# Side-chain edits in a minibinder against a Eubacteriales acetyltransferase

The binder covered a mixed surface of helix, strand and loop on its target, an acetyltransferase from Eubacteriales, where aliphatic and aromatic side chains lay among charged ones. All structures were computed, and every verdict on binding came from a predicted score for the interface, not from measurement.

Target sequence: MGFIIERLPRNYKEKALILLGEVFTDEQNIPVELHYINEDLKPIWWYAKIDSEIVGIVASWIEKEEWHWGRFAVNKRMRGLGIGKKLAMFSLNEVFNLGAEKISIEARDVTVGILEKFGGKVVGEPINFYKDSITPIVLKKDDFINSLSTNSNGLETNC

Starting binder, 74 residues: HKRELSDEEVEELVRELVRRFSGMGQSIGIFIILARVLQKLTPDSQERVAERLREVDEHAYEIARIAIEYLASQ

Backbone model:
Amino acid sequence: MGFIIERLPRNYKEKALILLGEVFTDEQNIPVELHYINEDLKPIWWYAKIDSEIVGIVASWIEKEEWHWGRFAVNKRMRGLGIGKKLAMFSLNEVFNLGAEKISIEARDVTVGILEKFGGKVVGEPINFYKDSITPIVLKKDDFINSLSTNSNGLETNC
Amino acid sequence: HKRELSDEEVEELVRELVRRFSGMGQSIGIFIILARVLQKLTPDSQERVAERLREVDEHAYEIARIAIEYLASQ
């Protein structure tokens, strides 16, 4: 039984998009056309995988010279096991290592709590969006690094 | 009260929307702007704005149609 978080291999892209559709469209009623990220932005994807099954995905991209992070989805049957927190930590760390000083995020409600634990700050009012809300969050590199020191005292089972 | 736009008001709004969408490469951001703008308009004006968007930005038109359907379902 192997748990892996890494950059999404090209040959797994279609499986990852199936998971995105399950979470965004089947659960949240968000039309598939709204999942799209223009490939000219060259989005970077990560996945979480248990054995051969993709259980989480997330993307990051640069738009108008700002780093963004989103399309964050965890398999419904695998929630409550800390997978989302680990995937978020890994991918956010990777974005900062790529040179980001801050990351702008439009977060669904479930994602807000995770981002706040990693030092994200809400910077605007939530906006209704299908079955949920989108909350604007900014995560600065210094706040993220500081959150890792604080969170090192937390147990993995808290997520 | 929903607004019914004149033809000139439709033109001005579309120009503003195209300007705001410049450099946006992801559909959720465009959708949010369109939904907030269109929700203040009559269904006729919503359709006229979408049709004018079609002439200048096919992607924005596609998202405008989704936004119109969303607003009609509220």
């Amino acid at each position: 039984m192997g748990f892996i978080i890494e950059r999404l291999p090209r040959n797994y892209k279609e499986k990852a998009l199936i998971l995105l559709g399950e979470v965004f469209t089947d659960e949240q009623n968000i039309p598939v056309e709204l999942h799209y990220i223009n490939e000219d932005l060259k989005p970077i994807w990560w996945y979480a995988k248990i054995d051969s099954e993709i259980v989480g995905i997330v993307a990051s991209w640069i738009e108008k010279e700002e780093w963004h992070w989103g399309r964050f989805a965890v398999n419904k049957r695998m929630r409550g096991l800390g997978i989302g927190k680990k995937l978020a930590m890994f991918s956010l760390n990777e974005v900062f290592n790529l040179g980001a000083e801050k990351i702008s995020i439009e977060a669904r409600d479930v994602t807000v709590g995770i981002l706040e634990k990693f030092g994200g700050k809400v910077v605007g009012e939530p906006i209704n969006f299908y079955k949920d809300s989108i909350t604007p969050i900014v995560l600065k590199k210094d706040d993220f690094i500081n959150s890792l020191s604080t969170n090192s005292n937390g147990l993995e089972t808290n997520c | 009260h929903k607004r019914e736009l004149s033809d000139e008001e439709v033109e001005e709004l579309v120009r503003e929307l195209v300007r705001r969408f410049s450099g946006m490469g992801q559909s959720i951001g465009i959708f949010i702007i369109l939904a907030r703008v269109l929700q203040k308009l009559t269904p006729d004006s919503q359709e006229r704005v979408a049709e004018r968007l079609r002439e200048v930005d096919e992607h924005a038109y596609e998202i405008a149609r989704i936004a119109i359907e969303y607003l009609a379902s509220q």

Each candidate carried one edit to the binder and was compared with its parent, the best design up to that point.

Candidate 1. M24K put lysine in place of a binder loop methionine that grazed target Glu63 and Lys64. Predicted affinity fell, and the parent was kept. The candidate could not be placed reliably on the target, so repulsion from Lys64 was only a possible explanation.

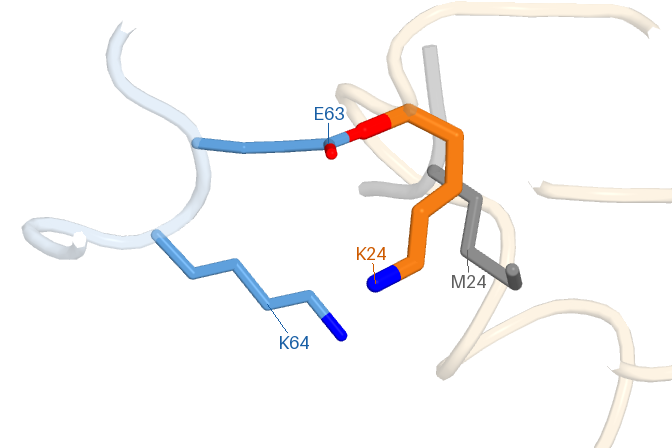
M24K near target Glu63 and Lys64, with the old side chain gray, the new one orange and target residues blue. In every panel, a dashed line is a polar contact in that particular model; a bond that most other predictions lack is treated as absent in the text.

Candidate 2. Y70N exchanged a helix 4 tyrosine, which rested against target Tyr130, for the smaller asparagine. The score was about level, and the edit was not kept. Asn70 still touched Tyr130 and hydrogen-bonded to the backbone of target Asn128 and Tyr130. Contacts formed elsewhere, but binder Gly25 lost its backbone bond to target Asn38, among other losses, so the changes may have cancelled.

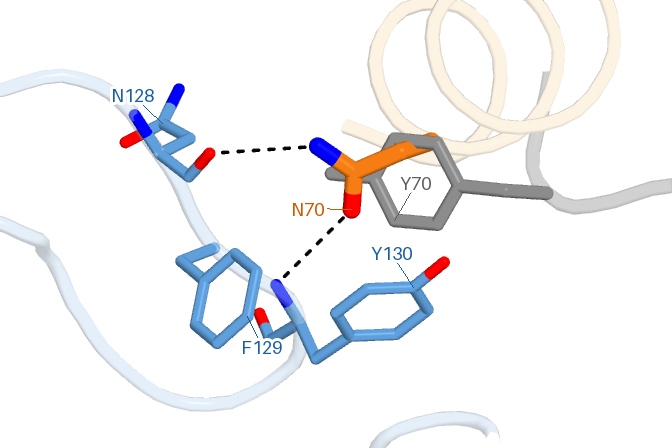
Y70N with target Asn128, Phe129 and Tyr130.

Candidate 3. Y70L replaced the same tyrosine, beside target Tyr130, with leucine. This candidate was far inferior by the score and was dropped. No dependable binding arrangement emerged. Leucine has neither an aromatic ring nor a polar group, and since asparagine was tolerated, the position may have needed a side chain able to hydrogen-bond.

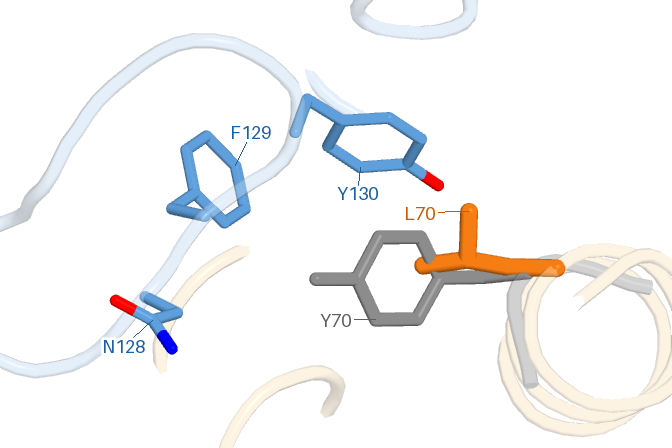
Y70L laid onto the parent's pose, with target Asn128, Phe129 and Tyr130.

Candidate 4. A35L enlarged a helix 2 alanine that had no consistent contact with the target. Predicted affinity hardly moved, and the parent stayed. Leu35 reached target Ile127, and binder Gln26 and Tyr70 gained contacts, while binder Ile66 left target Glu33. The added contacts brought no evident net benefit in this parent.

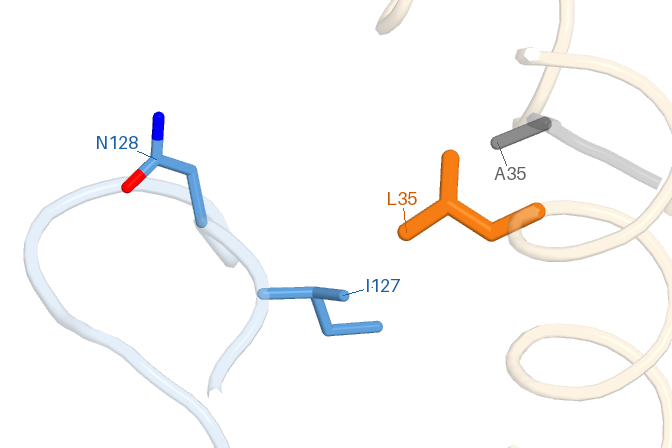
A35L with target Ile127 and Asn128.

Candidate 5. R36E reversed the charge of a helix 2 arginine that lightly touched target Ile127. The result was inferior by the score and was set aside. Its position on the target was too uncertain to assign contacts. A carboxylate may have been unwelcome near the acidic target residues Glu106 and Glu125.

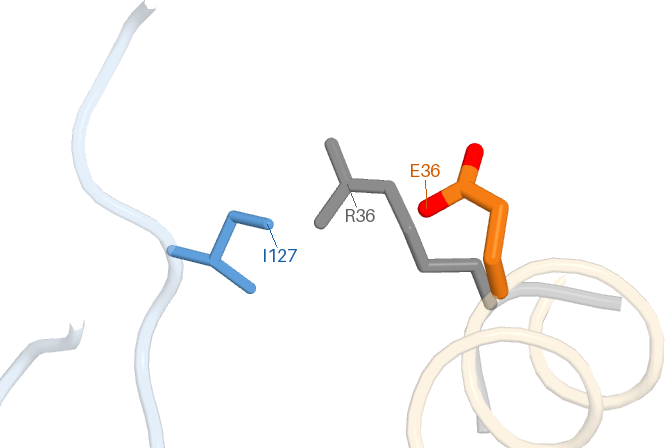
R36E beside target Ile127.

Candidate 6. S27N altered a helix 2 serine that hydrogen-bonded to the backbone of target Glu33 and lay against target Leu34. Predicted affinity rose, and this candidate became the parent. Asn27 made the same two interactions, so the contacts did not explain the gain, although the longer amide may have met the backbone at a better angle.

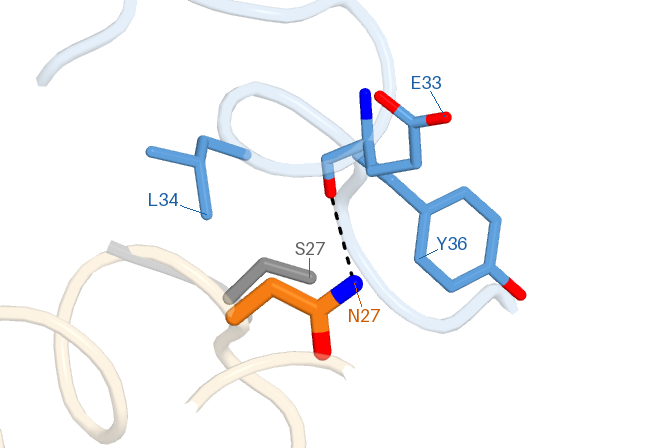
S27N with target Glu33, Leu34 and Tyr36.

Candidate 7. I28M substituted methionine for a helix 2 isoleucine that contacted target Leu34, Arg71 and Phe129 and shared a backbone hydrogen bond with Leu34. The candidate was superior by the score and was carried forward. Met28 kept those contacts and added target Phe24, probably because its unbranched chain reached farther. Binder Arg36 also gained a salt bridge with target Glu106.

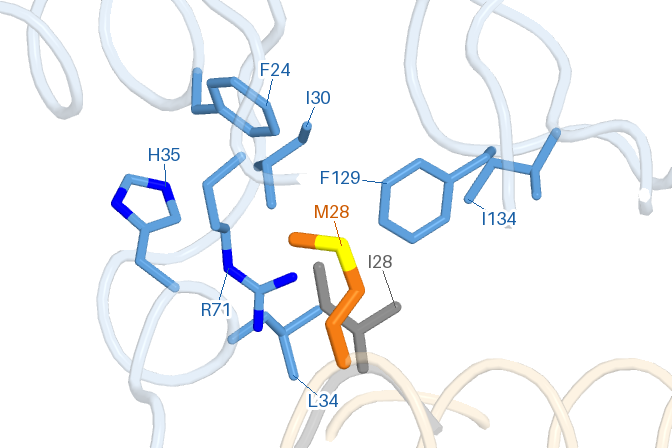
I28M among target residues including Phe24, Leu34, Arg71 and Phe129.

Candidate 8. G23E gave an acidic side chain to a loop glycine that only brushed target Glu63 and Lys64. Predicted affinity fell, so glycine stayed. Glu23 leaned on Lys64 without forming a salt bridge, while binder Ser22 lost its backbone bond to Lys64 and binder Met24 came away from Glu63. The loop may have relied on glycine's conformational freedom.

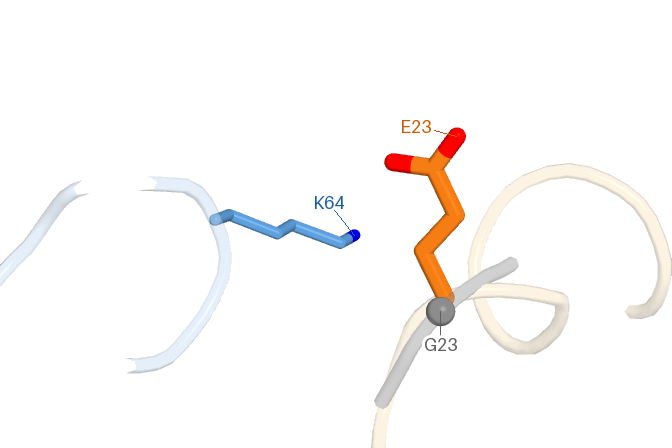
G23E beside target Lys64.

Candidate 9. R19D swapped a helix 1 arginine, in marginal contact with target Lys64, for aspartate. The score did not clearly separate it from the parent, which was retained. Asp19 remained at the fringe, and binder Arg36 picked up target Pro136. The position was probably too peripheral for an opposite charge near Lys64 to matter.

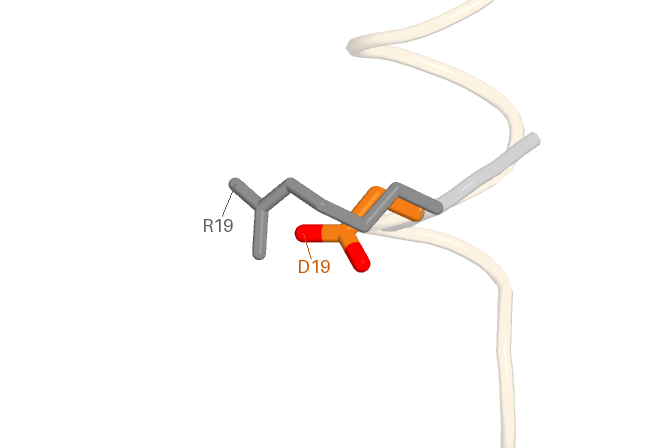
R19D, with no target residue close enough to be drawn.

Candidate 10. I66K introduced lysine where a helix 4 isoleucine lay against target Leu34. Predicted affinity fell sharply, and the edit was discarded. The model gave no trustworthy complex. A likely cause was the cost of stripping water from a charged group beside a hydrophobic side chain.

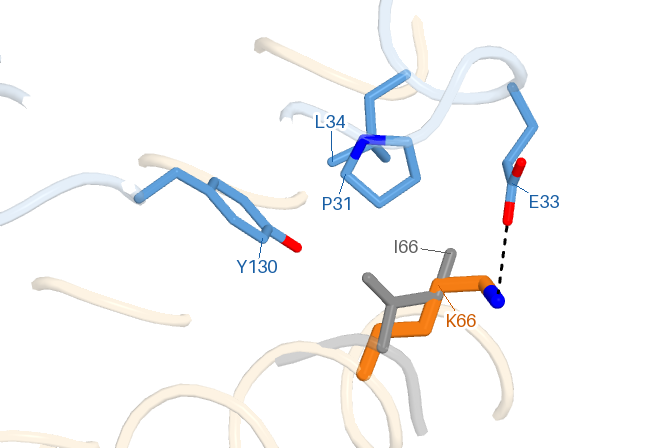
I66K with target Pro31, Glu33, Leu34 and Tyr130.

Candidate 11. N27S returned serine to the position where asparagine bonded to the backbone of target Glu33 and touched target Leu34. By the score it was far inferior, and Asn27 was kept. No reliable pose was found, although serine had supported one in the starting design. With Met28 now next to it, the position may have depended more on asparagine's reach.

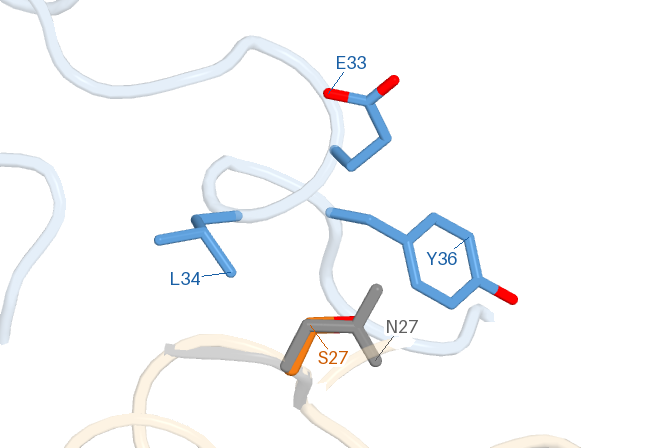
N27S with target Glu33, Leu34 and Tyr36.

Candidate 12. N27H placed histidine at that same contact with target Glu33 and Leu34. A large fall in predicted affinity left the parent in place. The binding geometry was again unresolved. With both a smaller and a bulkier polar residue ranking below asparagine, the site appeared to select for size and hydrogen-bond geometry beyond mere polarity.

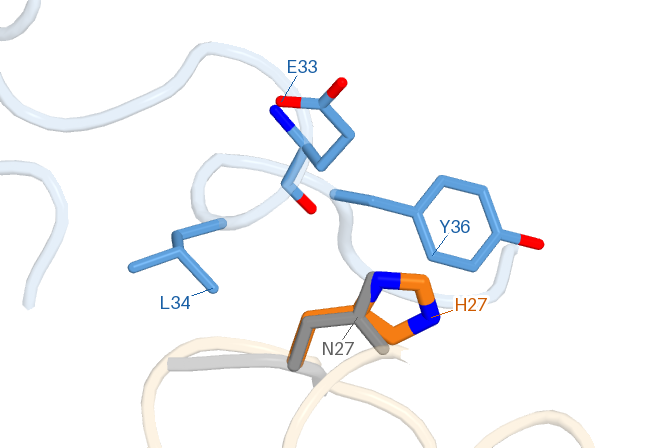
N27H with target Glu33, Leu34 and Tyr36.

Candidate 13. R36P put proline into helix 2, where arginine by now formed a salt bridge with target Glu106, bonded to the backbone of target Glu125 and contacted target Ile127. Predicted affinity was essentially unchanged, and the edit was not adopted. Pro36 only skimmed Ile127, and binder Tyr70 lost its contacts with target Phe129. The contacts did not explain this tolerance, particularly as proline tends to disturb helices. It suggested that R36E had suffered more from adding an acid than from removing arginine.

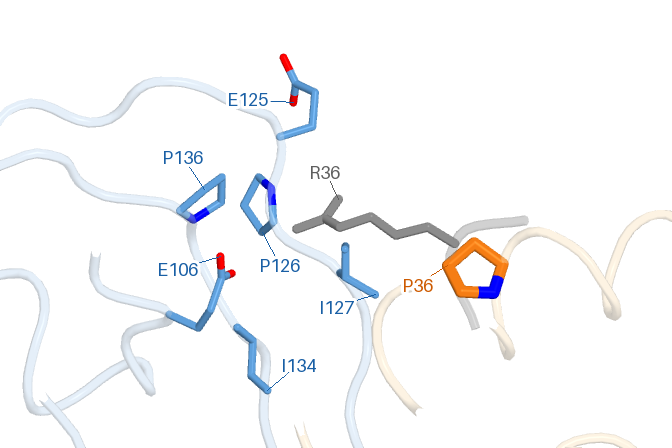
R36P with target residues including Glu106, Glu125 and Ile127.

Candidate 14. M28L set a branched leucine in place of the methionine that spanned target Phe24, Leu34, Arg71 and Phe129. It proved inferior by the score and went no further. Leu28 retained only Arg71 and Phe129, and the backbone bond to Leu34 disappeared. Both residues are hydrophobic, so shape and flexibility probably made the difference.

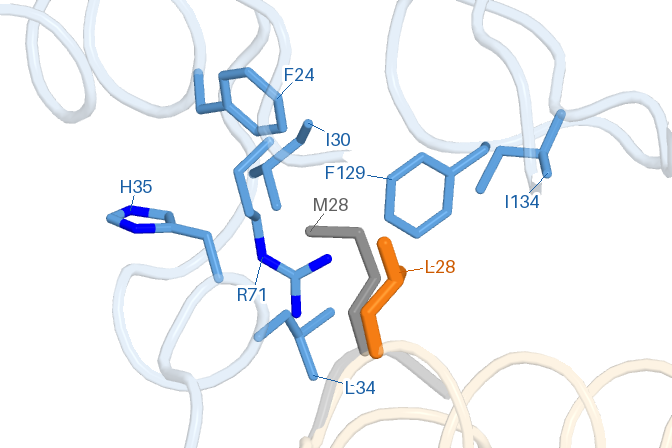
M28L among target residues including Phe24, Leu34, Arg71 and Phe129.

Candidate 15. A35L was applied to the parent carrying Asn27 and Met28, in which the alanine just reached target Ile127. Predicted affinity rose, making this the new parent. Leu35 settled against Ile127, binder Met28 added target Ile30 and binder Arg36 added target Pro136, though binder Ile66 lost target Leu34. Leucine had also met Ile127 in candidate 4, so its benefit apparently depended on the other helix 2 edits.

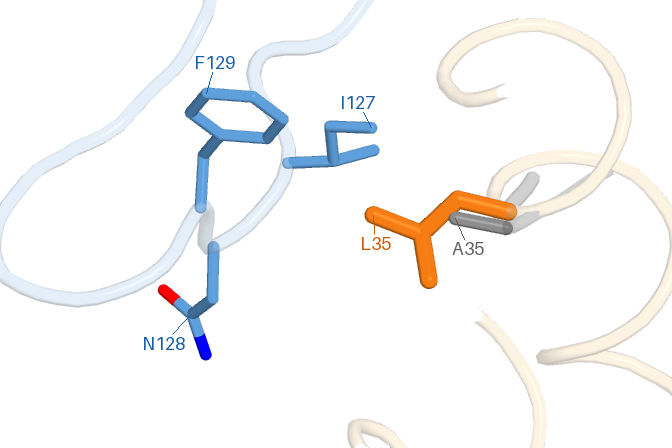
A35L with target Ile127, Asn128 and Phe129.

Candidate 16. Q26F brought phenylalanine to a loop position where glutamine lay against target Ile37, Leu41 and Trp61 and hydrogen-bonded to target Glu63 and Arg71. The candidate was inferior by the score and was not kept. Phe26 touched Ile37, Trp61 and Arg71 and made a backbone bond to Glu63, but its ring could not replace the hydrogen bond to Arg71. Binder Met28 also lost target Phe24 and Arg71, perhaps through crowding.

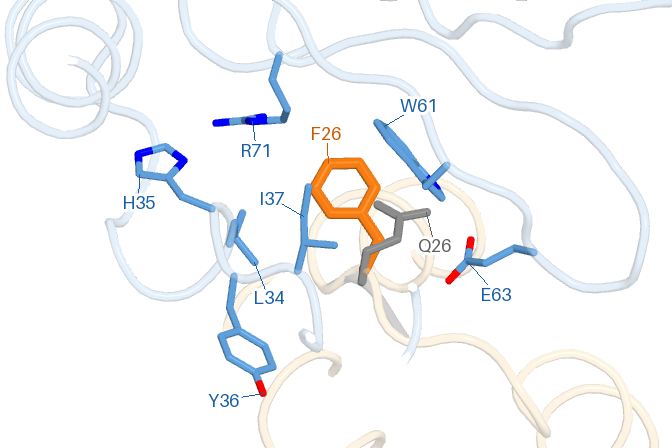
Q26F with target residues including Ile37, Trp61, Glu63 and Arg71.

Candidate 17. Q26D replaced that glutamine, with its three packing partners and its bonds to target Glu63 and Arg71, by the shorter, acidic aspartate. Predicted affinity rose, and the edit joined the parent. Asp26 formed a salt bridge with Arg71, touched target Trp61 and bonded to Glu63 through its backbone, while binder Ile66 regained target Leu34. The ion pair probably outweighed both the reduced packing and the nearby like charge of Glu63.

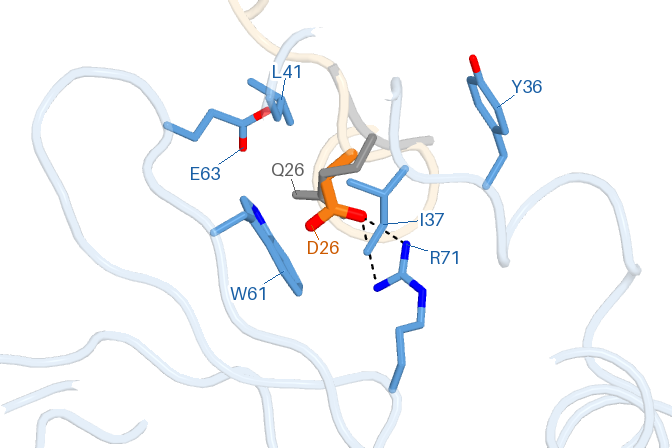
Q26D with target residues including Trp61, Glu63 and Arg71.

Candidate 18. D26L exchanged the aspartate, paired with target Arg71 and touching target Trp61, for a nonpolar residue of similar shape. This was inferior by the score, and Asp26 remained. Leu26 contacted target Ile37, Leu41 and Trp61, but the salt bridge vanished, as did backbone bonds from binder Gly25 to target Asn38 and from binder Asn27 to target Tyr36. Extra hydrophobic contact seemingly could not pay for that polar network.

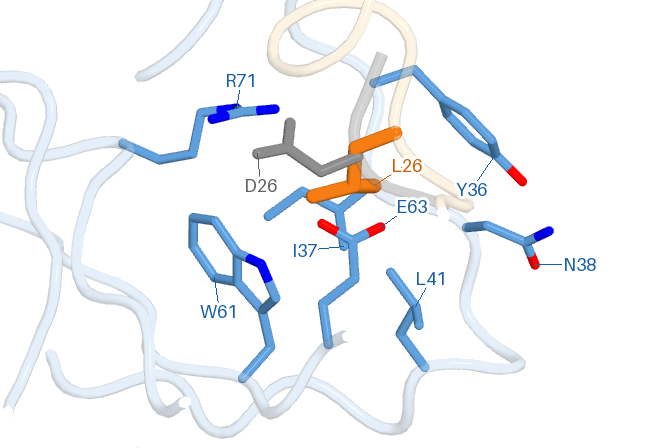
D26L with target residues including Ile37, Leu41, Trp61 and Arg71.

Candidate 19. M28E placed glutamate where methionine contacted target Phe24, Ile30, Leu34, Arg71 and Phe129. The candidate was superior by the score and replaced the parent. Glu28 kept the backbone bond to Leu34, lay along Arg71 and Phe129, and gave Arg71 a second salt bridge. Several hydrophobic contacts were lost, along with the bridge from binder Arg36 to target Glu106. Glutamate, flexible like methionine, probably fitted the same space while supplying a complementary charge.

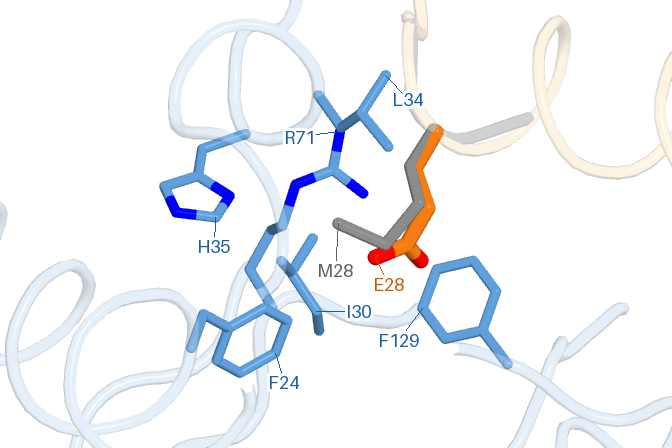
M28E among target residues including Phe24, Leu34, Arg71 and Phe129.

Candidate 19 was the best design overall. It differed from the start by Q26D, S27N, I28E and A35L, was far superior to it by the score, and had a confidently predicted interface.

Final binder: HKRELSDEEVEELVRELVRRFSGMGDNEGIFIILLRVLQKLTPDSQERVAERLREVDEHAYEIARIAIEYLASQ

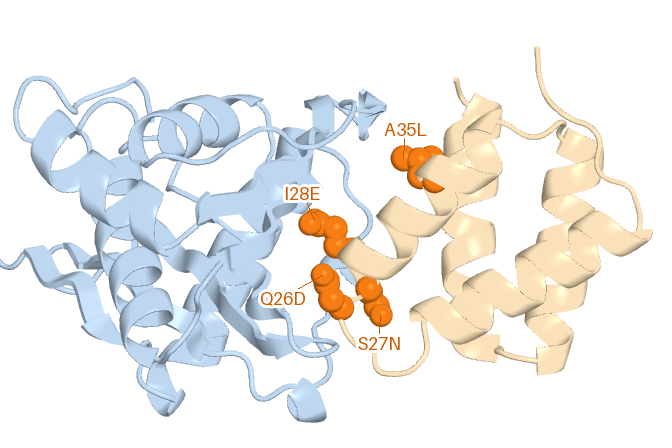
The whole final complex, with the target pale blue, the binder pale orange and the side chains that differ from the start as orange spheres.

The predictions favored an interface centered on binder positions 26 to 28, where the loop entered helix 2. Aspartate at 26 and glutamate at 28 both paired with target Arg71, and they outranked hydrophobic residues that touched more of the target. Between them, asparagine suited the backbone of target Glu33 better than serine or histidine. Main-chain hydrogen bonds from binder Gly25, Asn27 and Glu28 tied this segment to target Asn38, Tyr36 and Leu34, respectively.

Around that polar center, the predictions favored nonpolar packing: leucine at binder position 35 against target Ile127, once the earlier helix 2 edits were present, and isoleucine over lysine at 66, near target Pro31. Binder Phe31 covered target Leu34, Phe129 and Tyr130, and binder Ile32 met target Glu106 and Ile134, though neither was varied. Binder position 70 did best with tyrosine or asparagine, each able to hydrogen-bond to the backbone of target Tyr130.

Binder positions 19 and 36 tolerated aspartate and proline, respectively, without gain. The predictions disfavored glutamate at 23 or 36, lysine at 24 or 66, phenylalanine or leucine at 26, and leucine at 28 or 70, each judged in the parent in which it was tried.